Scientist: The target is a bacterial tRNA (cytidine(34)-2'-O)-methyltransferase.

Target sequence: MLVALFEPEIPQNTGNIIRLCANVGLSLDVVKPLGFTLNDKHLKRAGLDYHDRVTIFQHADAESFYAHHADRRVIAFSTKATHYYHHFQFMETDVLLFGPESRGLDQHTLSRCDATLRLPMQPVSRSLNLANTVSIVVYEALRQCDFRGLV

Starting minibinder: SEEEDEEDEEDEEDEEEERQARFLYLLVVLIFELGEPLTPDKIEAIQQEIKNIGLDAFLEKVQQ

Backbone model:
Amino acid sequence: MLVALFEPEIPQNTGNIIRLCANVGLSLDVVKPLGFTLNDKHLKRAGLDYHDRVTIFQHADAESFYAHHADRRVIAFSTKATHYYHHFQFMETDVLLFGPESRGLDQHTLSRCDATLRLPMQPVSRSLNLANTVSIVVYEALRQCDFRGLV
Amino acid sequence: SEEEDEEDEEDEEDEEEERQARFLYLLVVLIFELGEPLTPDKIEAIQQEIKNIGLDAFLEKVQQ
Repeated sequence: MLVALFEPEIPQNTGNIIRLCANVGLSLDVVKPLGFTLNDKHLKRAGLDYHDRVTIFQHADAESFYAHHADRRVIAFSTKATHYYHHFQFMETDVLLFGPESRGLDQHTLSRCDATLRLPMQPVSRSLNLANTVSIVVYEALRQCDFRGLV
Repeated sequence: SEEEDEEDEEDEEDEEEERQARFLYLLVVLIFELGEPLTPDKIEAIQQEIKNIGLDAFLEKVQQ
């Protein structure tokens, strides 16, 4: 099981998701383009004593991403979905795909996925923060696997 | 106020956590510049290189 971010836009969310993946032993995929650059002034004060272990893969575009994962299910998350995440049975080989913060996954991208799921919310809510959504979904999938390898 | 004007009088533990979070931002940006996966060993090598040559020199090298 791994987490994939499609065209992430907000560095803080991606950073929080990296830490989540490190803490639970998952790798992270990131699909280009990014919504941020090396010119960000916050990078100038980066720490050099990071100790968490994580593996991060990159993909030049959606086609490269799908080709790389041809042997796995790709499970997308979208507020447009009709099936709830907590009714879905996850597999340890699943790729959990999340969209860009401002627009989510488009219909073309969703049509390429093996399933499309949503989180239940109040009717007037629009969306959850990306890092929060990823954390909720990851921990449900881990719960279904009885948190194998975690203490 | 501006995050670019961080003060030296911040709590050292909070500043340490901020520095680690900024390193994660750096990793996010570097995902594509290096053209290869970022493994734990690669991340450690990046940290060591930045310590040796400095962040500005490292970023300049990666962007070639």

Colleague: Every structure and effect on binding here is a prediction, presumably a reasonable guess but not a measurement.

Scientist: What does Arg22→Gln do in the binder's first helix?

Colleague: It ranks about level with the starting design. The mutation removes a positive charge, but neither sequence has a reliable placement on the target, so there are no contacts to compare.

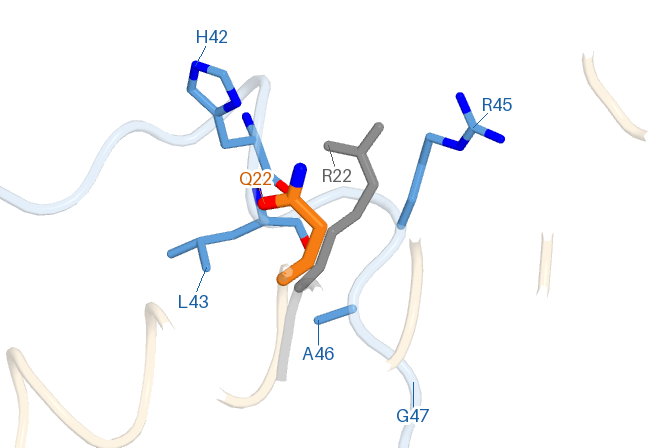
Arg22→Gln near target His42, Arg45 and Ala46, with the old side chain gray, the new one orange and target residues blue. Each close-up shows one of several predicted models, with close polar atoms joined by dashes; some don't hold up in repeat predictions, and the text doesn't count them.

Scientist: And Leu38→Ile, in the loop after that helix?

Colleague: The ranking is essentially unchanged, so the starting design remains the parent. Ile38 makes a backbone-to-backbone hydrogen bond with target Ile56, but the parent offers no dependable pose for comparison.

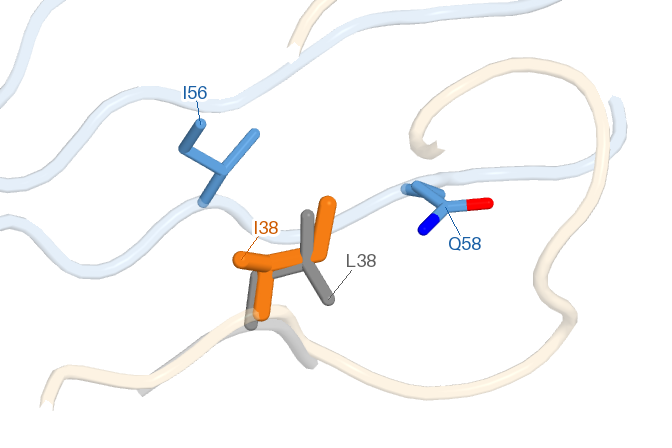
Leu38→Ile with target Ile56 and Gln58.

Scientist: How about Ile31→Val, in the first helix?

Colleague: That ranks higher and becomes the parent. The binder now has a credible pose, with Val31 against Ile56 and Gln58 on a target strand. Being one carbon smaller, valine may let the helix settle closer.

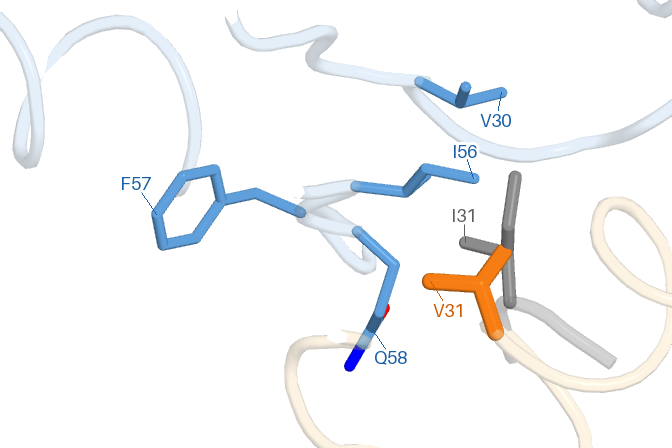
Ile31→Val with target Val30, Ile56, Phe57 and Gln58.

Scientist: What about Leu24→Trp, in the same helix?

Colleague: The calculation is about indifferent, and leucine stays. Leu24 touches target Gly15, Ile18, Arg19 and Tyr50, while tryptophan trades Arg19 for Val54. There seems to be room for the ring, but no net benefit.

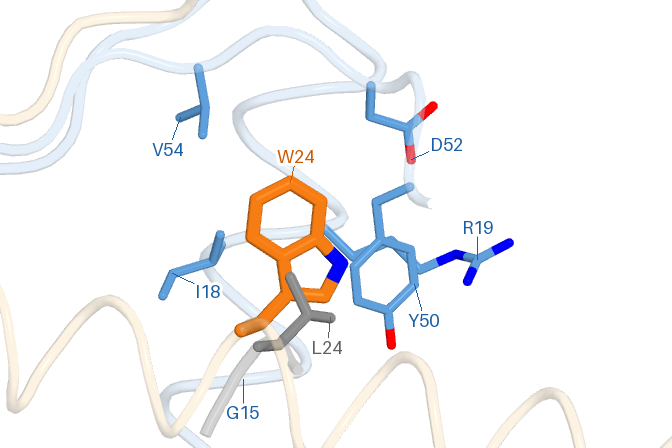
Leu24→Trp with target Gly15, Ile18, Arg19, Tyr50 and Val54.

Scientist: Back at position 31, what does Val31→Leu give?

Colleague: It ranks lower. Valine's contacts with target Ile56 and Gln58 give way to an uncertain pose. Since isoleucine also leaves the pose uncertain, this spot probably suits the smaller side chain.

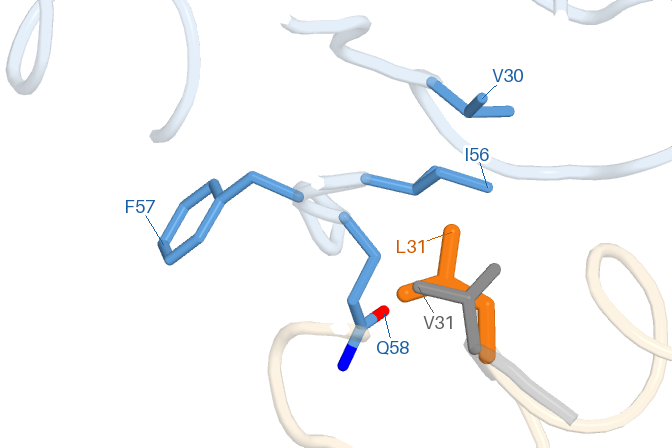
Val31→Leu with target Val30, Ile56, Phe57 and Gln58.

Scientist: And Leu38→Asn in the loop?

Colleague: It is strongly disfavored by the calculation, and the binder has no reliable placement. The parent's Leu38 hydrogen-bonds to target Ile56 backbone to backbone, which asparagine could also do, so that contact doesn't explain the drop. Perhaps an aliphatic side chain helps hold the loop in shape.

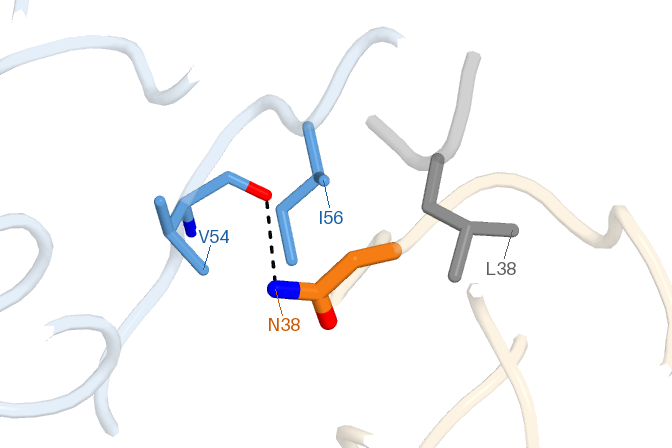
Leu38→Asn with target Val54 and Ile56.

Scientist: What happens with Phe32→Tyr, late in the first helix?

Colleague: It is predicted to diminish binding. Phe32 rests against target Val30, Lys32, Leu34 and Gln58, whereas the mutant's pose is uncertain. The added hydroxyl may fit poorly on this largely nonpolar patch.

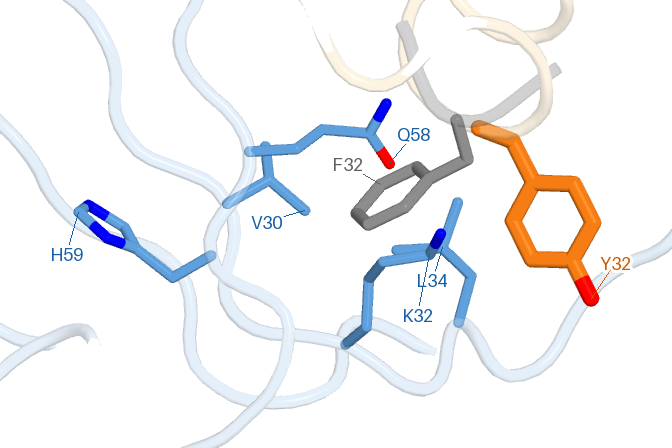
Phe32→Tyr with target Val30, Lys32, Leu34 and Gln58.

Scientist: How does Val29→Ile fare, a turn earlier?

Colleague: It is computed to be favorable and is carried forward. Val29 touches only target Leu38, while isoleucine also reaches Phe36 and Thr37, so the extra carbon plausibly fills space against that loop. Elsewhere, binder Gln47 shifts a hydrogen bond from the backbone of target Leu48 to that of Asp49. Binder Phe23 and Leu24 lose touch with target Gly47 and Arg19, respectively.

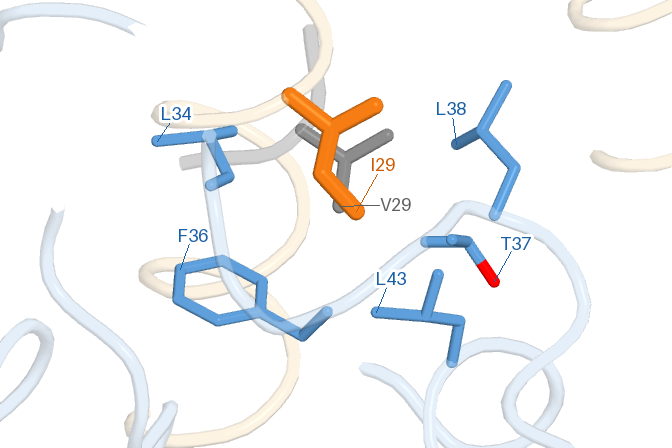
Val29→Ile with target Phe36, Thr37 and Leu38.

Scientist: What does Phe32→Tyr do in this new parent?

Colleague: It ranks far lower. Phenylalanine here touches target Val30, Val31, Lys32, Leu34 and Gln58, and tyrosine keeps only Lys32 and Leu34. Binder Gln47 also loses its hydrogen bond to target Asp49. The hydroxyl seems to displace the ring from the strands.

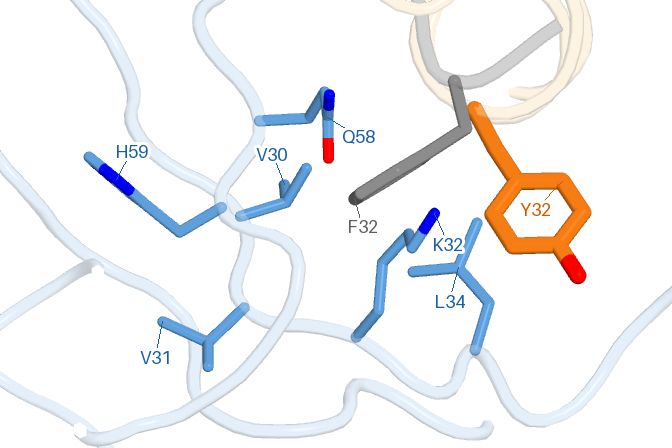
Phe32→Tyr with target Val30, Val31, Lys32, Leu34 and Gln58.

Scientist: And Asp41→Glu, in the second helix?

Colleague: That is computed to be roughly neutral, so aspartate stays. Both acids form a salt bridge with target Arg53, suggesting that either length can deliver the charge.

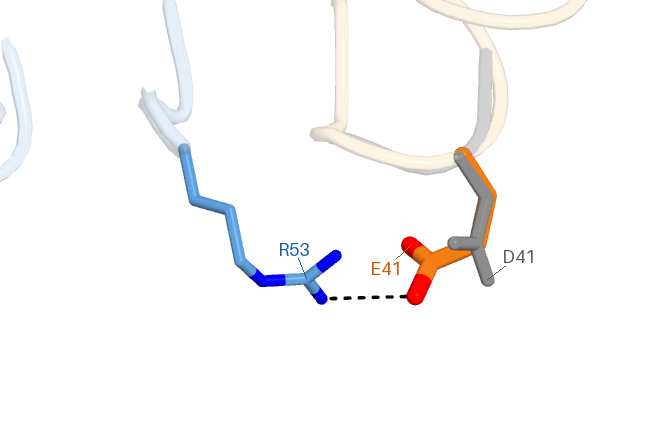
Asp41→Glu with target Arg53.

Scientist: Further along that helix, what about Ile50→Val?

Colleague: The calculation disfavors it. Both side chains touch target Leu48, though the smaller valine may cover it less well. Nearby, binder Gln47 loses its side-chain contact with Leu48, and its hydrogen bond moves from the backbone of target Asp49 to that of Leu48.

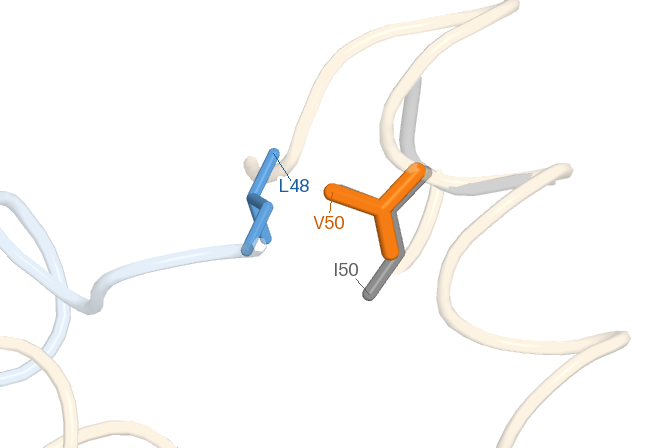
Ile50→Val with target Leu48.

Scientist: What about Gln47→Glu, one turn back?

Colleague: It is predicted to diminish binding sharply, and no dependable pose remains. Gln47 lies against target Leu48 and Tyr50 and hydrogen-bonds to the backbone of Asp49 and Tyr50. Glutamate has a similar shape but cannot donate a side-chain hydrogen bond, and it brings negative charge toward Asp49. Either could account for the result.

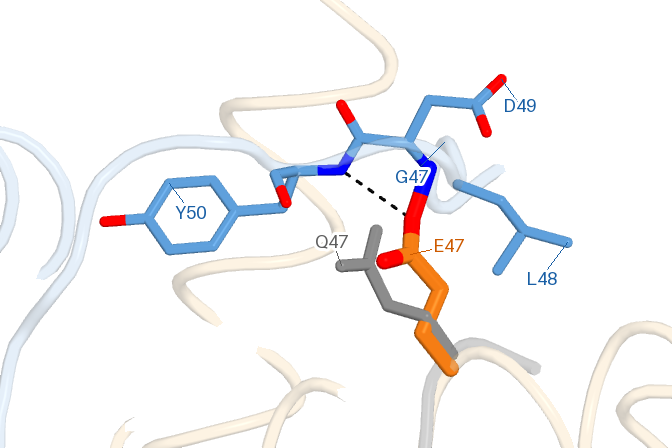
Gln47→Glu with target Gly47, Leu48, Asp49 and Tyr50.

Scientist: Returning to the first helix, how does Gln20→Gly do?

Colleague: It ranks far lower, with no reliable placement. Gln20 only grazes target Arg19, Gly47 and Asp49, so lost contacts are a weak explanation. Glycine's flexibility may destabilize the helix that carries much of the interface.

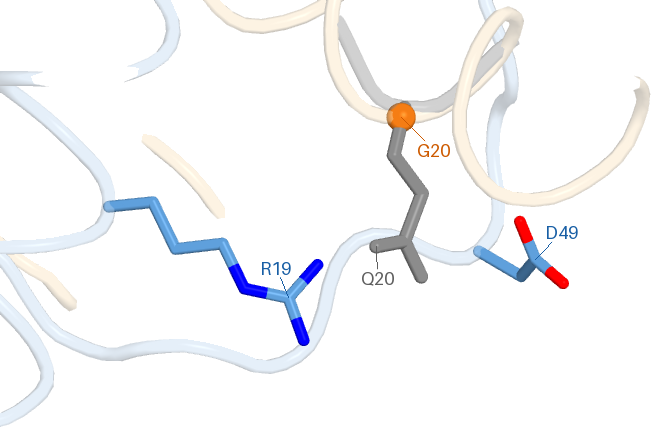
Gln20→Gly with target Arg19 and Asp49.

Scientist: And Leu38→Phe in the binder's loop?

Colleague: It is computed to be highly unfavorable. The pose, with its backbone hydrogen bond to target Ile56, becomes uncertain. Given the asparagine and isoleucine results, the loop may need a medium-sized aliphatic residue, though the contacts don't show why.

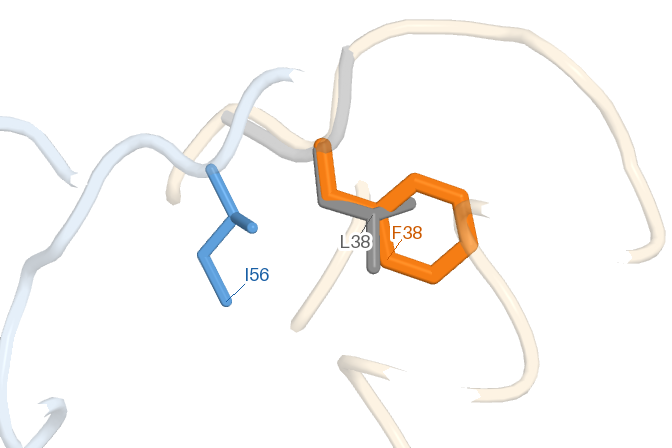
Leu38→Phe with target Ile56.

Scientist: What does Phe32→Trp give?

Colleague: The calculation strongly disfavors it. Tryptophan keeps target Lys32 and Leu34 and picks up Pro33, but loses Val30, Val31 and Gln58. Tyrosine loses those same residues, which suggests that a ring larger than phenylalanine's cannot seat against the strands.

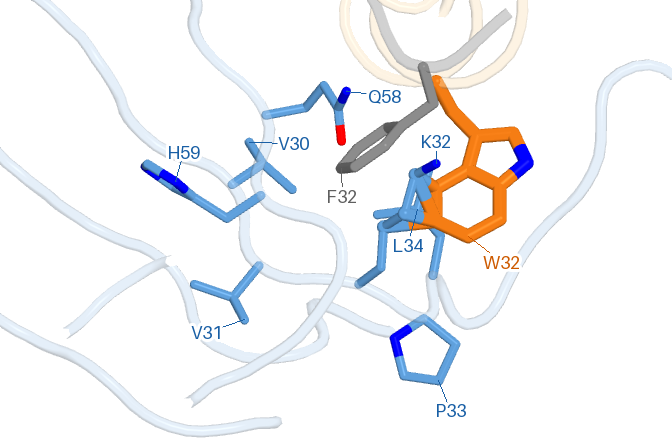
Phe32→Trp with target Val30, Val31, Lys32, Pro33, Leu34 and Gln58.

Scientist: How about Ala21→Ile, in the first helix?

Colleague: It is predicted to boost binding greatly and becomes the parent. Alanine just brushes target Arg19, whereas isoleucine lies against Gln12, Gly15 and Asn16 on a target helix. Having no side chain, Gly15 probably leaves a hollow that isoleucine can fill. Binder Leu24 also regains contact with target Arg19, although binder Val31 loses touch with target Phe57.

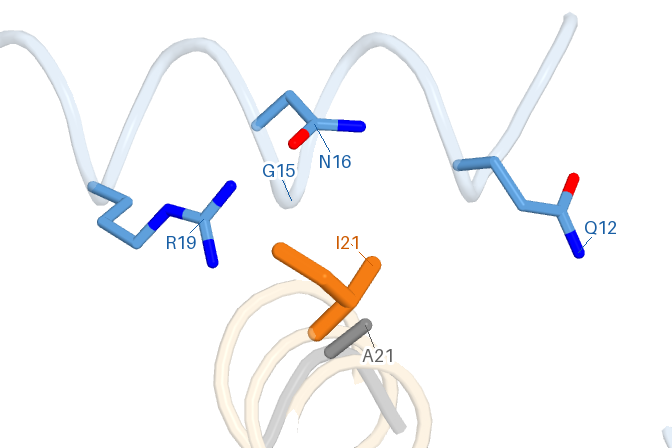
Ala21→Ile with target Gln12, Gly15, Asn16 and Arg19.

Scientist: And Tyr25→His, one turn on?

Colleague: That mutant ranks much lower. Tyr25 touches target Pro11, Thr14, Phe36, Asp40 and Leu43, and hydrogen-bonds to Asp40. Histidine loses Thr14 and the hydrogen bond, presumably because it is shorter. Binder Val28 also loses contact with target Ile18, and binder Gly35 its hydrogen bond to target Gln58.

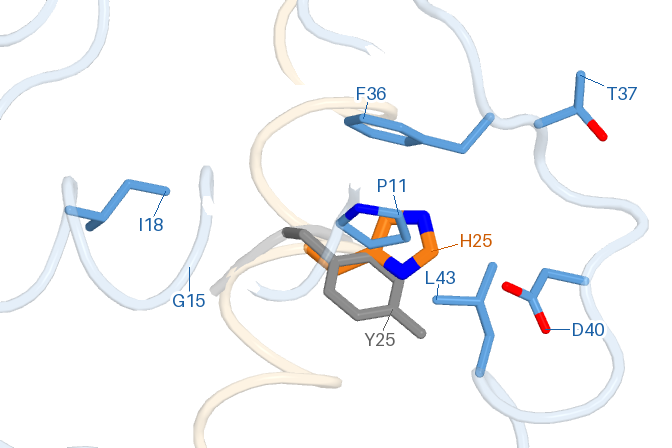
Tyr25→His with target Pro11, Phe36, Asp40 and Leu43.

Scientist: Which design is best overall?

Colleague: The one combining Ile31→Val, Val29→Ile and Ala21→Ile. It ranks far above the start, and its interface is confidently predicted.

Final sequence: SEEEDEEDEEDEEDEEEERQIRFLYLLVILVFELGEPLTPDKIEAIQQEIKNIGLDAFLEKVQQ

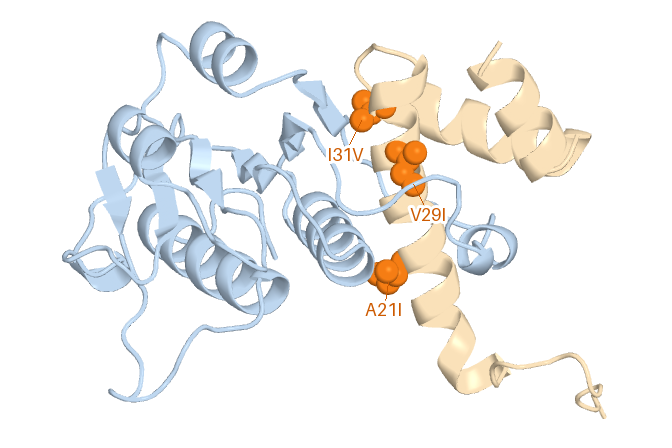
The final complex, with the target pale blue, the binder pale orange and side chains that differ from the start as orange spheres.

Scientist: So what does this target want from a binder?

Colleague: The predictions favor a helix with closely fitted hydrophobic side chains. That means isoleucine at 21 over target Gly15, isoleucine at 29 against target Phe36 to Leu38, the smaller valine at 31 by target Ile56, and phenylalanine at 32 by target Val30 and Leu34. Binder Tyr25 adds a hydrogen bond to target Asp40, and position 24 appears to accept leucine or tryptophan.

Beyond that helix, they favor an aliphatic residue such as leucine at 38, whose backbone pairs with target Ile56, glutamine at 47 for the backbone of target Asp49 and Tyr50, and isoleucine at 50 against target Leu48. Either acid at 41 can pair with target Arg53.

They argue against glycine at 20, histidine at 25, leucine or isoleucine at 31, larger rings at 32, asparagine or phenylalanine at 38, glutamate at 47 and valine at 50.